The starting design was a 123-residue nanobody against a DUF503 domain-containing protein from Gammaproteobacteria. All structures and binding outcomes here were computed, not measured.

Target: MSDHTFCMTLLIIELLIPHAQSLKDKRSGLRGLKDRIRSRFNASVAEVGYQDKWQRSVLAVSLVSSDKRQLESNVARIRRLCAEATDLEIVSIAQEWL

Starting binder: QVQLVESGGGLVQPGGSLRLSCAASGFTFSEHVLTWVRQAPGKGPEWIATISQRLHTFYDDSTKGRFTISRDNAKNTLYLQMTSLKPEDTALYYCAKYEVVVIRGKIGRKMYRGPGTQVTVSS

The predicted pose of the binder on its target:
Amino acid sequence: MSDHTFCMTLLIIELLIPHAQSLKDKRSGLRGLKDRIRSRFNASVAEVGYQDKWQRSVLAVSLVSSDKRQLESNVARIRRLCAEATDLEIVSIAQEWL
Amino acid sequence: QVQLVESGGGLVQPGGSLRLSCAASGFTFSEHVLTWVRQAPGKGPEWIATISQRLHTFYDDSTKGRFTISRDNAKNTLYLQMTSLKPEDTALYYCAKYEVVVIRGKIGRKMYRGPGTQVTVSS
């Protein structure tokens, strides 16, 4: 029986969007972050919580690679990207290896 | 170890005011979103207010305009200023720090809280 040839990880990111005054504002404020995560890390990103709330969101981010160290590095970079976003604030980020 | 210790509760007449404090230790206070929650006997917990790292505030509708959440990051202390208190505000008040968790593909939350401080609003 061979060892694994790939790894997969899931991030769950809970966010506050303090200045959103509509669902449109929220979607606009989140779009830049979601697009950067998708393109920089070749990740899948979906909103999975608080879809009908203006000032809160939960994002799910999934990553796959054959190299676990690459995923650990990418997760650290995603955490920093989220922390540096100016119009969003992070409540918490959880990670699960799949 | 995360520790949160509330103080400032007591007995107050309707229309009165109290200021609650929550002393925090065991984590980098300034980097976390913090929350006040209350629980009346026989009822579930009720979220009151949240304050972010950048000092944005969020309130439940029932206490908006009467309660003010604030924080002093230099003193690792969270505050709740309560005014125009009503008998229905009677509850155990505690501060909380939430973290999202994922266990086997399910999203949950872990709550860290103190033992609480009792607020009683009565004649």
């Amino acid at each position: 029986m061979s060892d694994h040839t790939f790894c997969m990880t899931l991030l769950i990111i809970e966010l506050l969007i303090p200045h959103a005054q509509s669902l449109k504002d929220k979607r606009s404020g989140l779009r830049g972050l979601k697009d950067r995560i998708r393109s920089r890390f070749n990740a899948s990103v979906a909103e999975v919580g608080y879809q009908d709330k203006w000032q809160r969101s939960v994002l799910a981010v999934s990553l796959v690679s054959s190299d676990k160290r690459q995923l650990e590095s990418n997760v650290a970079r995603i955490r920093r990207l989220c922390a540096e976003a100016t119009d969003l604030e992070i409540v918490s980020i959880a990670q699960e290896w799949l | 170890q995360v520790q949160l210790v509330e103080s400032g509760g007591g007995l107050v007449q309707p229309g009165g005011s109290l200021r609650l404090s929550c002393a925090a230790s065991g984590f980098t206070f300034s980097e976390h979103v913090l929350t006040w929650v209350r629980q009346a006997p026989g009822k579930g917990p009720e979220w009151i207010a949240t304050i972010s790292q950048r000092l944005h505030t969020f309130y439940d509708d029932s206490t908006k305009g009467r309660f003010t959440i604030s924080r002093d990051n230099a003193k690792n202390t969270l505050y709740l200023q309560m005014t125009s208190l009503k008998p229905e505000d009677t509850a155990l008040y505690y501060c909380a720090k939430y973290e999202v968790v994922v266990i086997r593909g399910k999203i949950g939350r872990k709550m860290y809280r103190g033992p609480g401080t009792q607020v009683t609003v009565s004649s």

Numbering runs sequentially along each chain, without an antibody scheme. The binder's CDR2 gathered hydrogen bonds around target E89 and covered the target loop at P18 and H19. CDR1 met target L16 and V91. CDR3 lay across the target's strands at I12 and S92 to E96, with a salt bridge to target E14.

## Mutant 1

V100P+G108S changed CDR3. V100 had contacted target I12 and S92 to A94, with a backbone hydrogen bond to S92; G108 had no consistent partner. The predicted verdict was reduced binding. No reliable pose emerged, possibly because proline lacks the amide hydrogen used in pairing with a strand.

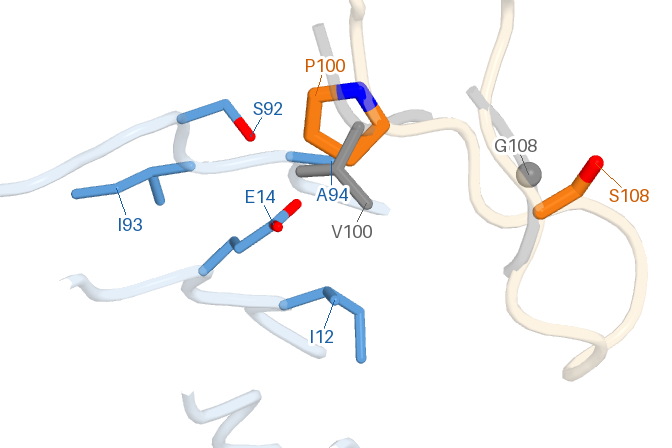
V100P+G108S near target I12, E14 and S92 to A94, with old side chains gray, new ones orange and target residues blue. In every panel, a dashed line is a polar contact in that particular model; the text counts only contacts that most of the models share.

## Mutant 2

In H56K+E99H, H56 had rested against target P18 and hydrogen-bonded to H19 and E89, while E99 had grazed target S92. In simulations, the mutant was predicted to bind less favorably than the baseline. Its placement was uncertain; flexible lysine may have replaced the flat ring poorly.

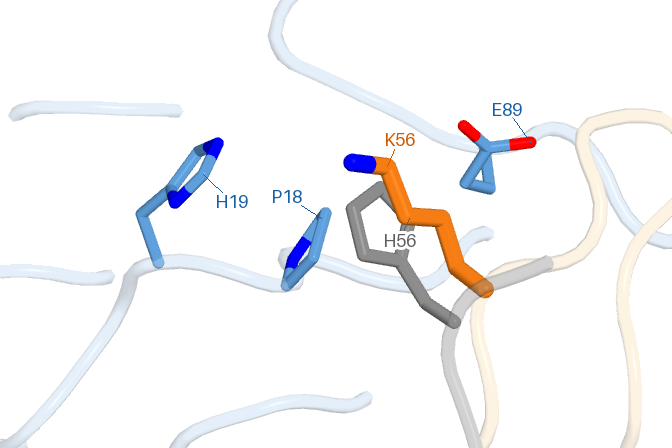
H56K beside target P18, H19 and E89.

## Mutant 3

F58S+E99Y replaced the ring covering target L16, P18 and Q55, and the glutamate near target S92. Relative to the baseline, predicted binding deteriorated. No dependable pose was found. Lost hydrophobic cover was a plausible cause, though E99Y could have contributed.

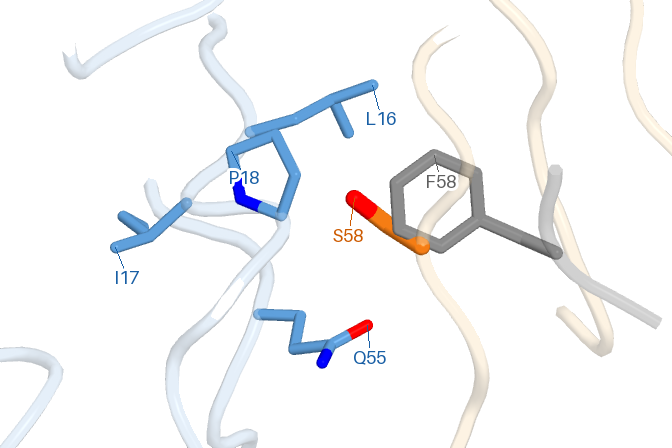
F58S beside target L16, I17, P18 and Q55.

## Mutant 4

V33W+R54K changed a valine touching target L16 and V91, and an arginine hydrogen-bonded to target E89 and the backbone of A83, A85 and T86. The pair was computed to reduce affinity. The pose was unresolved, so crowding by tryptophan and lysine's poorer hydrogen bonding both remained conjectures.

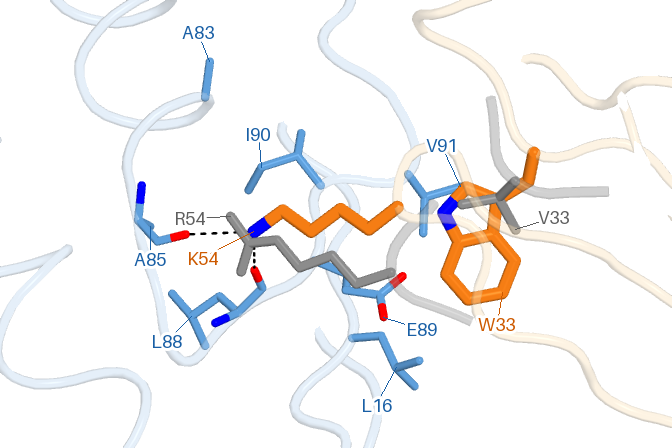
V33W+R54K among target L16, A83, A85, E89 and V91.

## Mutant 5

F58Y+V100I modestly enlarged the residues over target L16, P18 and Q55 and over target I12 and S92 to A94. The prediction was flagged as probably indistinguishable from the baseline, which was retained.

Y58 kept the same partners. I100 held the backbone bond and reached target V58, but gave up packing against S92 and I93. Some CDR2 hydrogen bonds also disappeared, so gains and losses may have balanced.

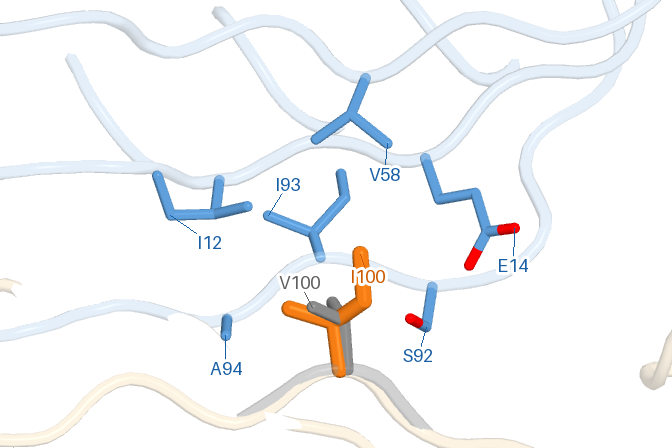
V100I against target I12, V58 and S92 to A94.

## Mutant 6

The binder was altered by H56W+R104N. H56 had touched target P18 and hydrogen-bonded to H19 and E89; R104 had made a backbone bond to target E96. The modelled grip tightened, and this became the baseline.

W56 lost its hydrogen bonds but lay against target P18, H19 and E89, while N104 had no steady partner. Binder R54 gained a salt bridge to target E89. The broader ring plausibly helped, although neither substitution was tested alone.

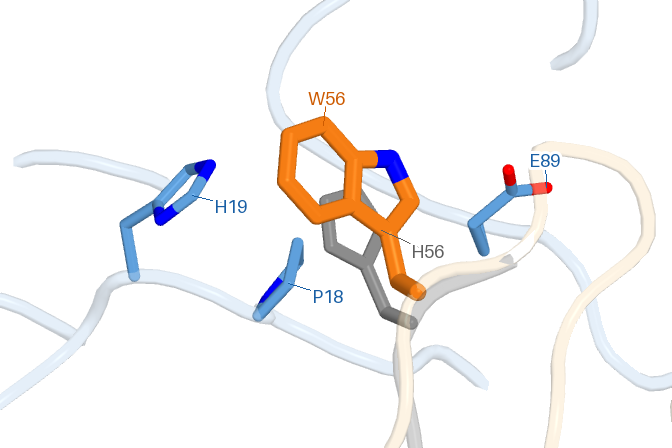
H56W beside target P18, H19 and E89.

## Mutant 7

W56Y+Y98F changed the ring against target P18, H19 and E89, and another that skimmed target V91 and S92. The computed verdict was improved binding, and both were carried forward.

Y56 kept the packing and recovered a hydrogen bond to target H19; F98 stayed peripheral. Tyrosine may have suited this partly polar site by offering both a ring and a hydroxyl, though Y98F's share was unknown.

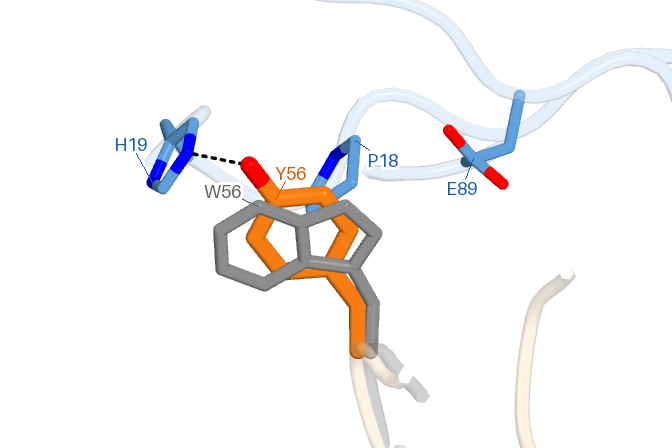
W56Y beside target P18, H19 and E89.

## Mutant 8

F98Y+V100P restored the tyrosine near target V91 and S92 and replaced the valine backbone-bonded to S92. In simulations, the mutant was predicted to bind far less favorably than the baseline. No trustworthy pose formed. Y98 had been compatible with docking earlier, so suspicion again fell on proline disrupting the strand contact.

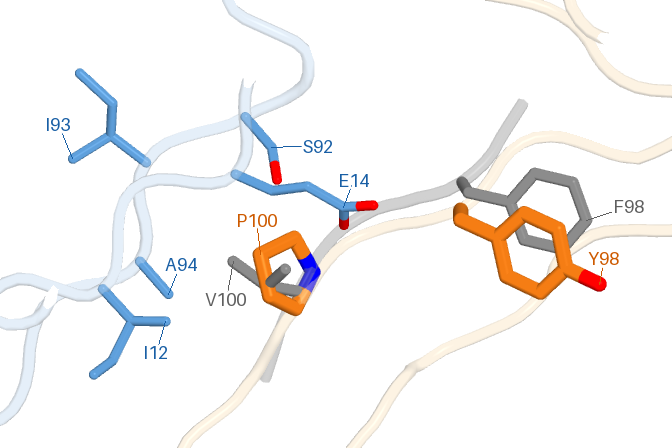
F98Y+V100P near target I12, E14 and S92 to A94.

## Mutant 9

R109N removed an arginine that formed a salt bridge with target E14 while sitting near the like charge of target R56. Predicted binding deteriorated relative to the baseline. N109 only brushed E14, suggesting that the bridge had outweighed any repulsion.

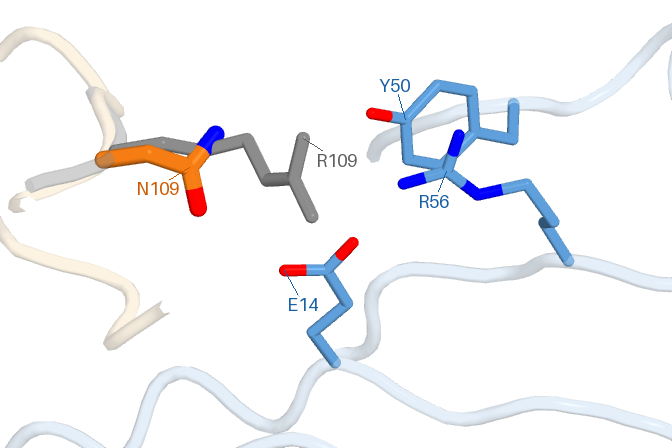
R109N near target E14, Y50 and R56.

## Mutant 10

S52T+G105L changed a CDR2 serine that touched and hydrogen-bonded to target E89, and a CDR3 glycine without a regular contact. The pair was predicted to enhance affinity and became the baseline.

T52 kept both interactions, and L105 lightly met target L10 and L98. These contacts did not clearly explain the gain; either substitution might have steadied its loop.

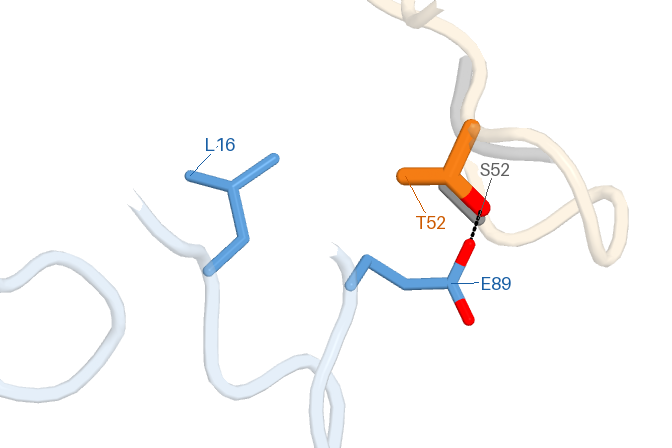
S52T beside target L16 and E89.

## Mutant 11

In R54H+F58M, R54 had bridged to target E89 and bonded to the backbone of A83, A85 and L88; F58 had covered target L16, P18 and Q55. Modelled binding was flagged as probably no different, and the baseline stayed.

H54 still touched and hydrogen-bonded to target E89, while M58 retained only target Q55. The thinner contacts did not explain the even result.

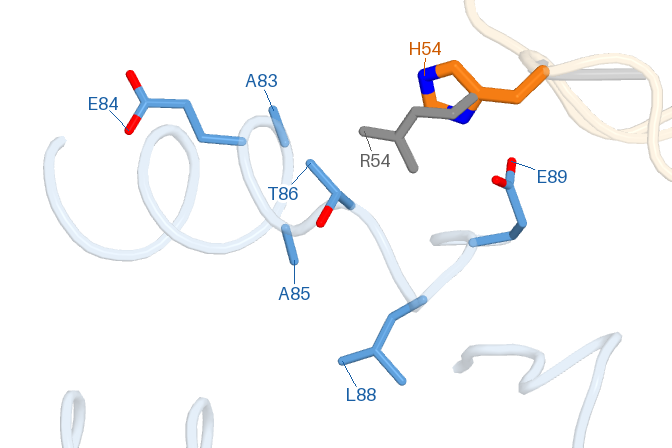
R54H beside target A83 to T86, L88 and E89.

## Mutant 12

V33K+R109N altered the valine against target V91 and the arginine paired with target E14. The predicted grip loosened greatly, and the binder could not be placed with confidence. R109N alone had cost less on an earlier baseline, suggesting an added penalty for putting charge against a hydrophobic patch.

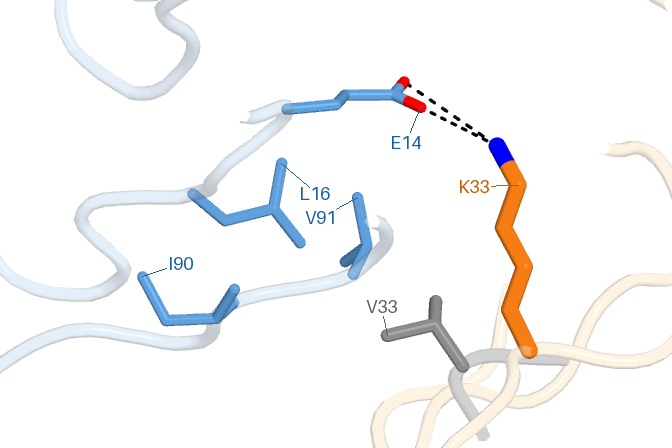
V33K near target E14, L16, I90 and V91.

## Mutant 13

F98Q+V101L changed two marginal contacts: F98 with target V91 and S92, and V101 with target A94. The predicted verdict was reduced binding.

Both stayed marginal. Binder N104 and L105 gained backbone bonds to target E96, but E99, V100 and I107 lost packing against target S92, A94 and V48, respectively. The substitutions may have reshaped CDR3.

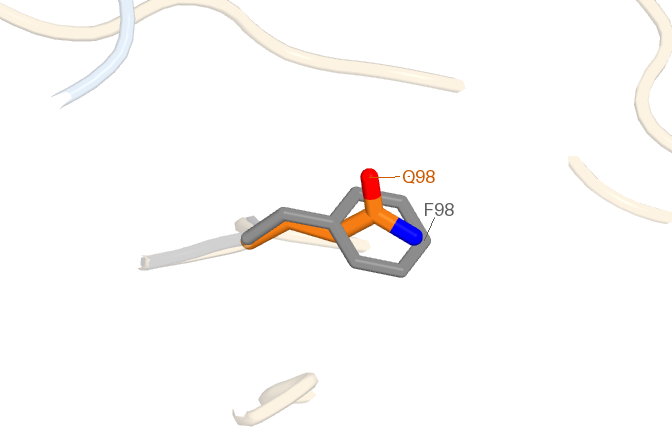
F98Q, with no target residue close enough to draw.

## Mutant 14

V102K replaced a valine resting on target I12. In simulations, the mutant was computed to bind less favorably than the baseline. K102 reached target L10 and formed a salt bridge with E96, but left I12, while binder V100 lost target A94. The new charge pair apparently could not repay the lost hydrophobic packing.

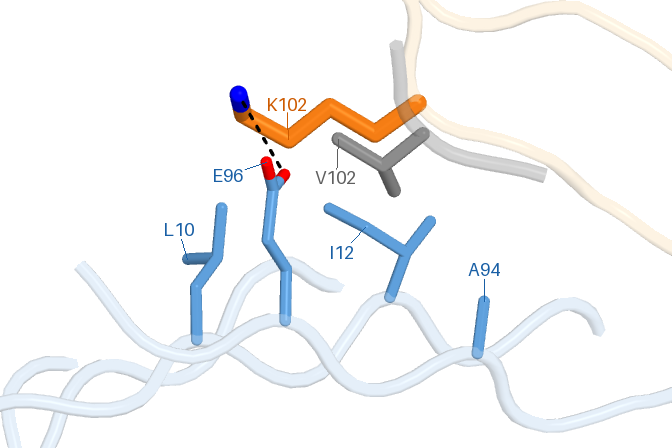
V102K among target L10, I12, A94 and E96.

## Mutant 15

N104Y changed a CDR3 residue with no persistent target contact. The prediction was flagged as probably far looser than the baseline. Y104 found no partner either, so the contacts left this large loss unexplained.

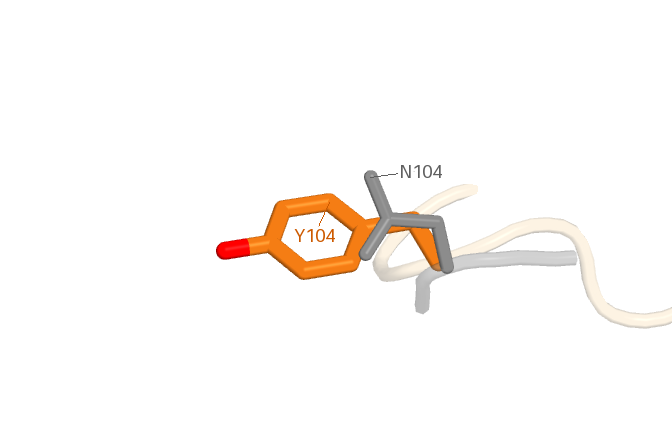
N104Y, with no target residue close enough to draw.

## Mutant 16

The binder was altered by I103R, at another CDR3 position lacking a steady partner. Its computed grip tightened, making this the baseline.

R103 only grazed target E96, but binder N104 and L105 gained backbone hydrogen bonds to it. The positive charge may have drawn the loop toward that glutamate without sacrificing packing elsewhere.

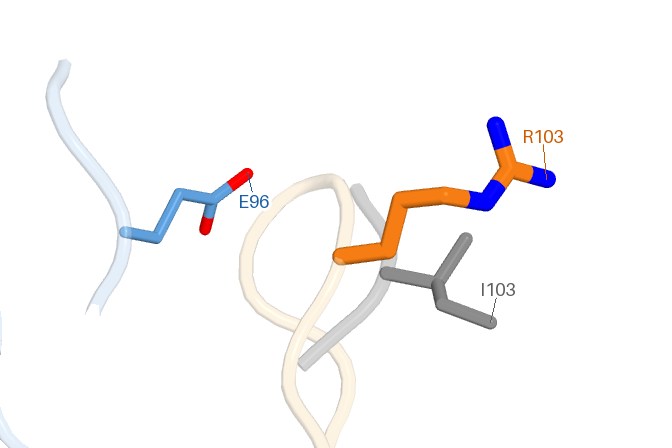
I103R near target E96.

## Mutant 17

Q53G+V102F replaced a glutamine hydrogen-bonded to target E89 and I90, and a valine against target I12 and A94. The pair was predicted to reduce affinity.

F102 added target L10, Q95 and E96, but G53 scarcely reached target E89. Backbone bonds from binder R54 to target E89, and from N104 and L105 to target E96, disappeared. Broader packing apparently did not compensate, though neither substitution could be blamed alone.

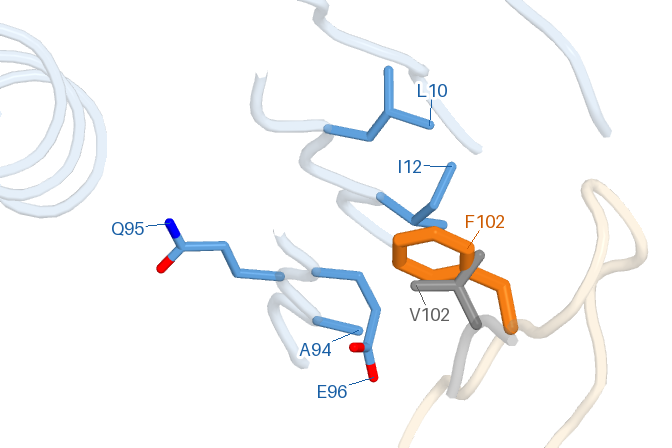
V102F among target L10, I12 and A94 to E96.

## Final design

Mutant 16 was the best overall, with far better predicted binding than the start. It carried S52T+H56Y+Y98F+I103R+R104N+G105L.

Final binder: QVQLVESGGGLVQPGGSLRLSCAASGFTFSEHVLTWVRQAPGKGPEWIATITQRLYTFYDDSTKGRFTISRDNAKNTLYLQMTSLKPEDTALYYCAKFEVVVRNLKIGRKMYRGPGTQVTVSS

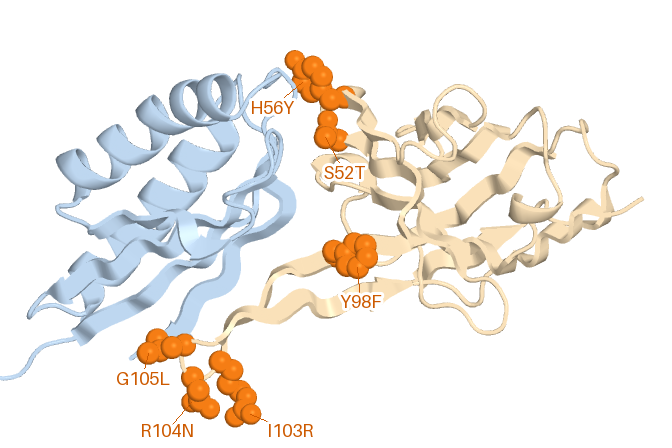
The final complex, with the target pale blue, the binder pale orange and side chains that differ from the start as orange spheres.

## What the predictions favored

In CDR2, the predictions favored polar residues around target E89, supplied by binder T52, Q53 and R54. They also favored a ring at binder position 56 against target P18 and H19, with hydrogen-bonding tyrosine in the best designs. Position 58 accepted phenylalanine, tyrosine or methionine, and 54 accepted histidine, though these alternatives were tested only in pairs.

Along the target's strands, the predictions favored compact hydrophobic side chains: binder V33 against target V91, and V100, V102 and I107 around target I12. Backbone bonds to target S92 and E96 accompanied this packing, as did arginines at binder 109 for target E14 and at 103 near target E96.

The clearest substitutions to avoid were R109N, V102K and N104Y, each predicted to weaken binding alone. Paired substitutions also argued against proline at 100, bulk or charge at 33, lysine at 56 and serine at 58. Added contacts tended not to help when existing packing or backbone hydrogen bonds were lost in exchange.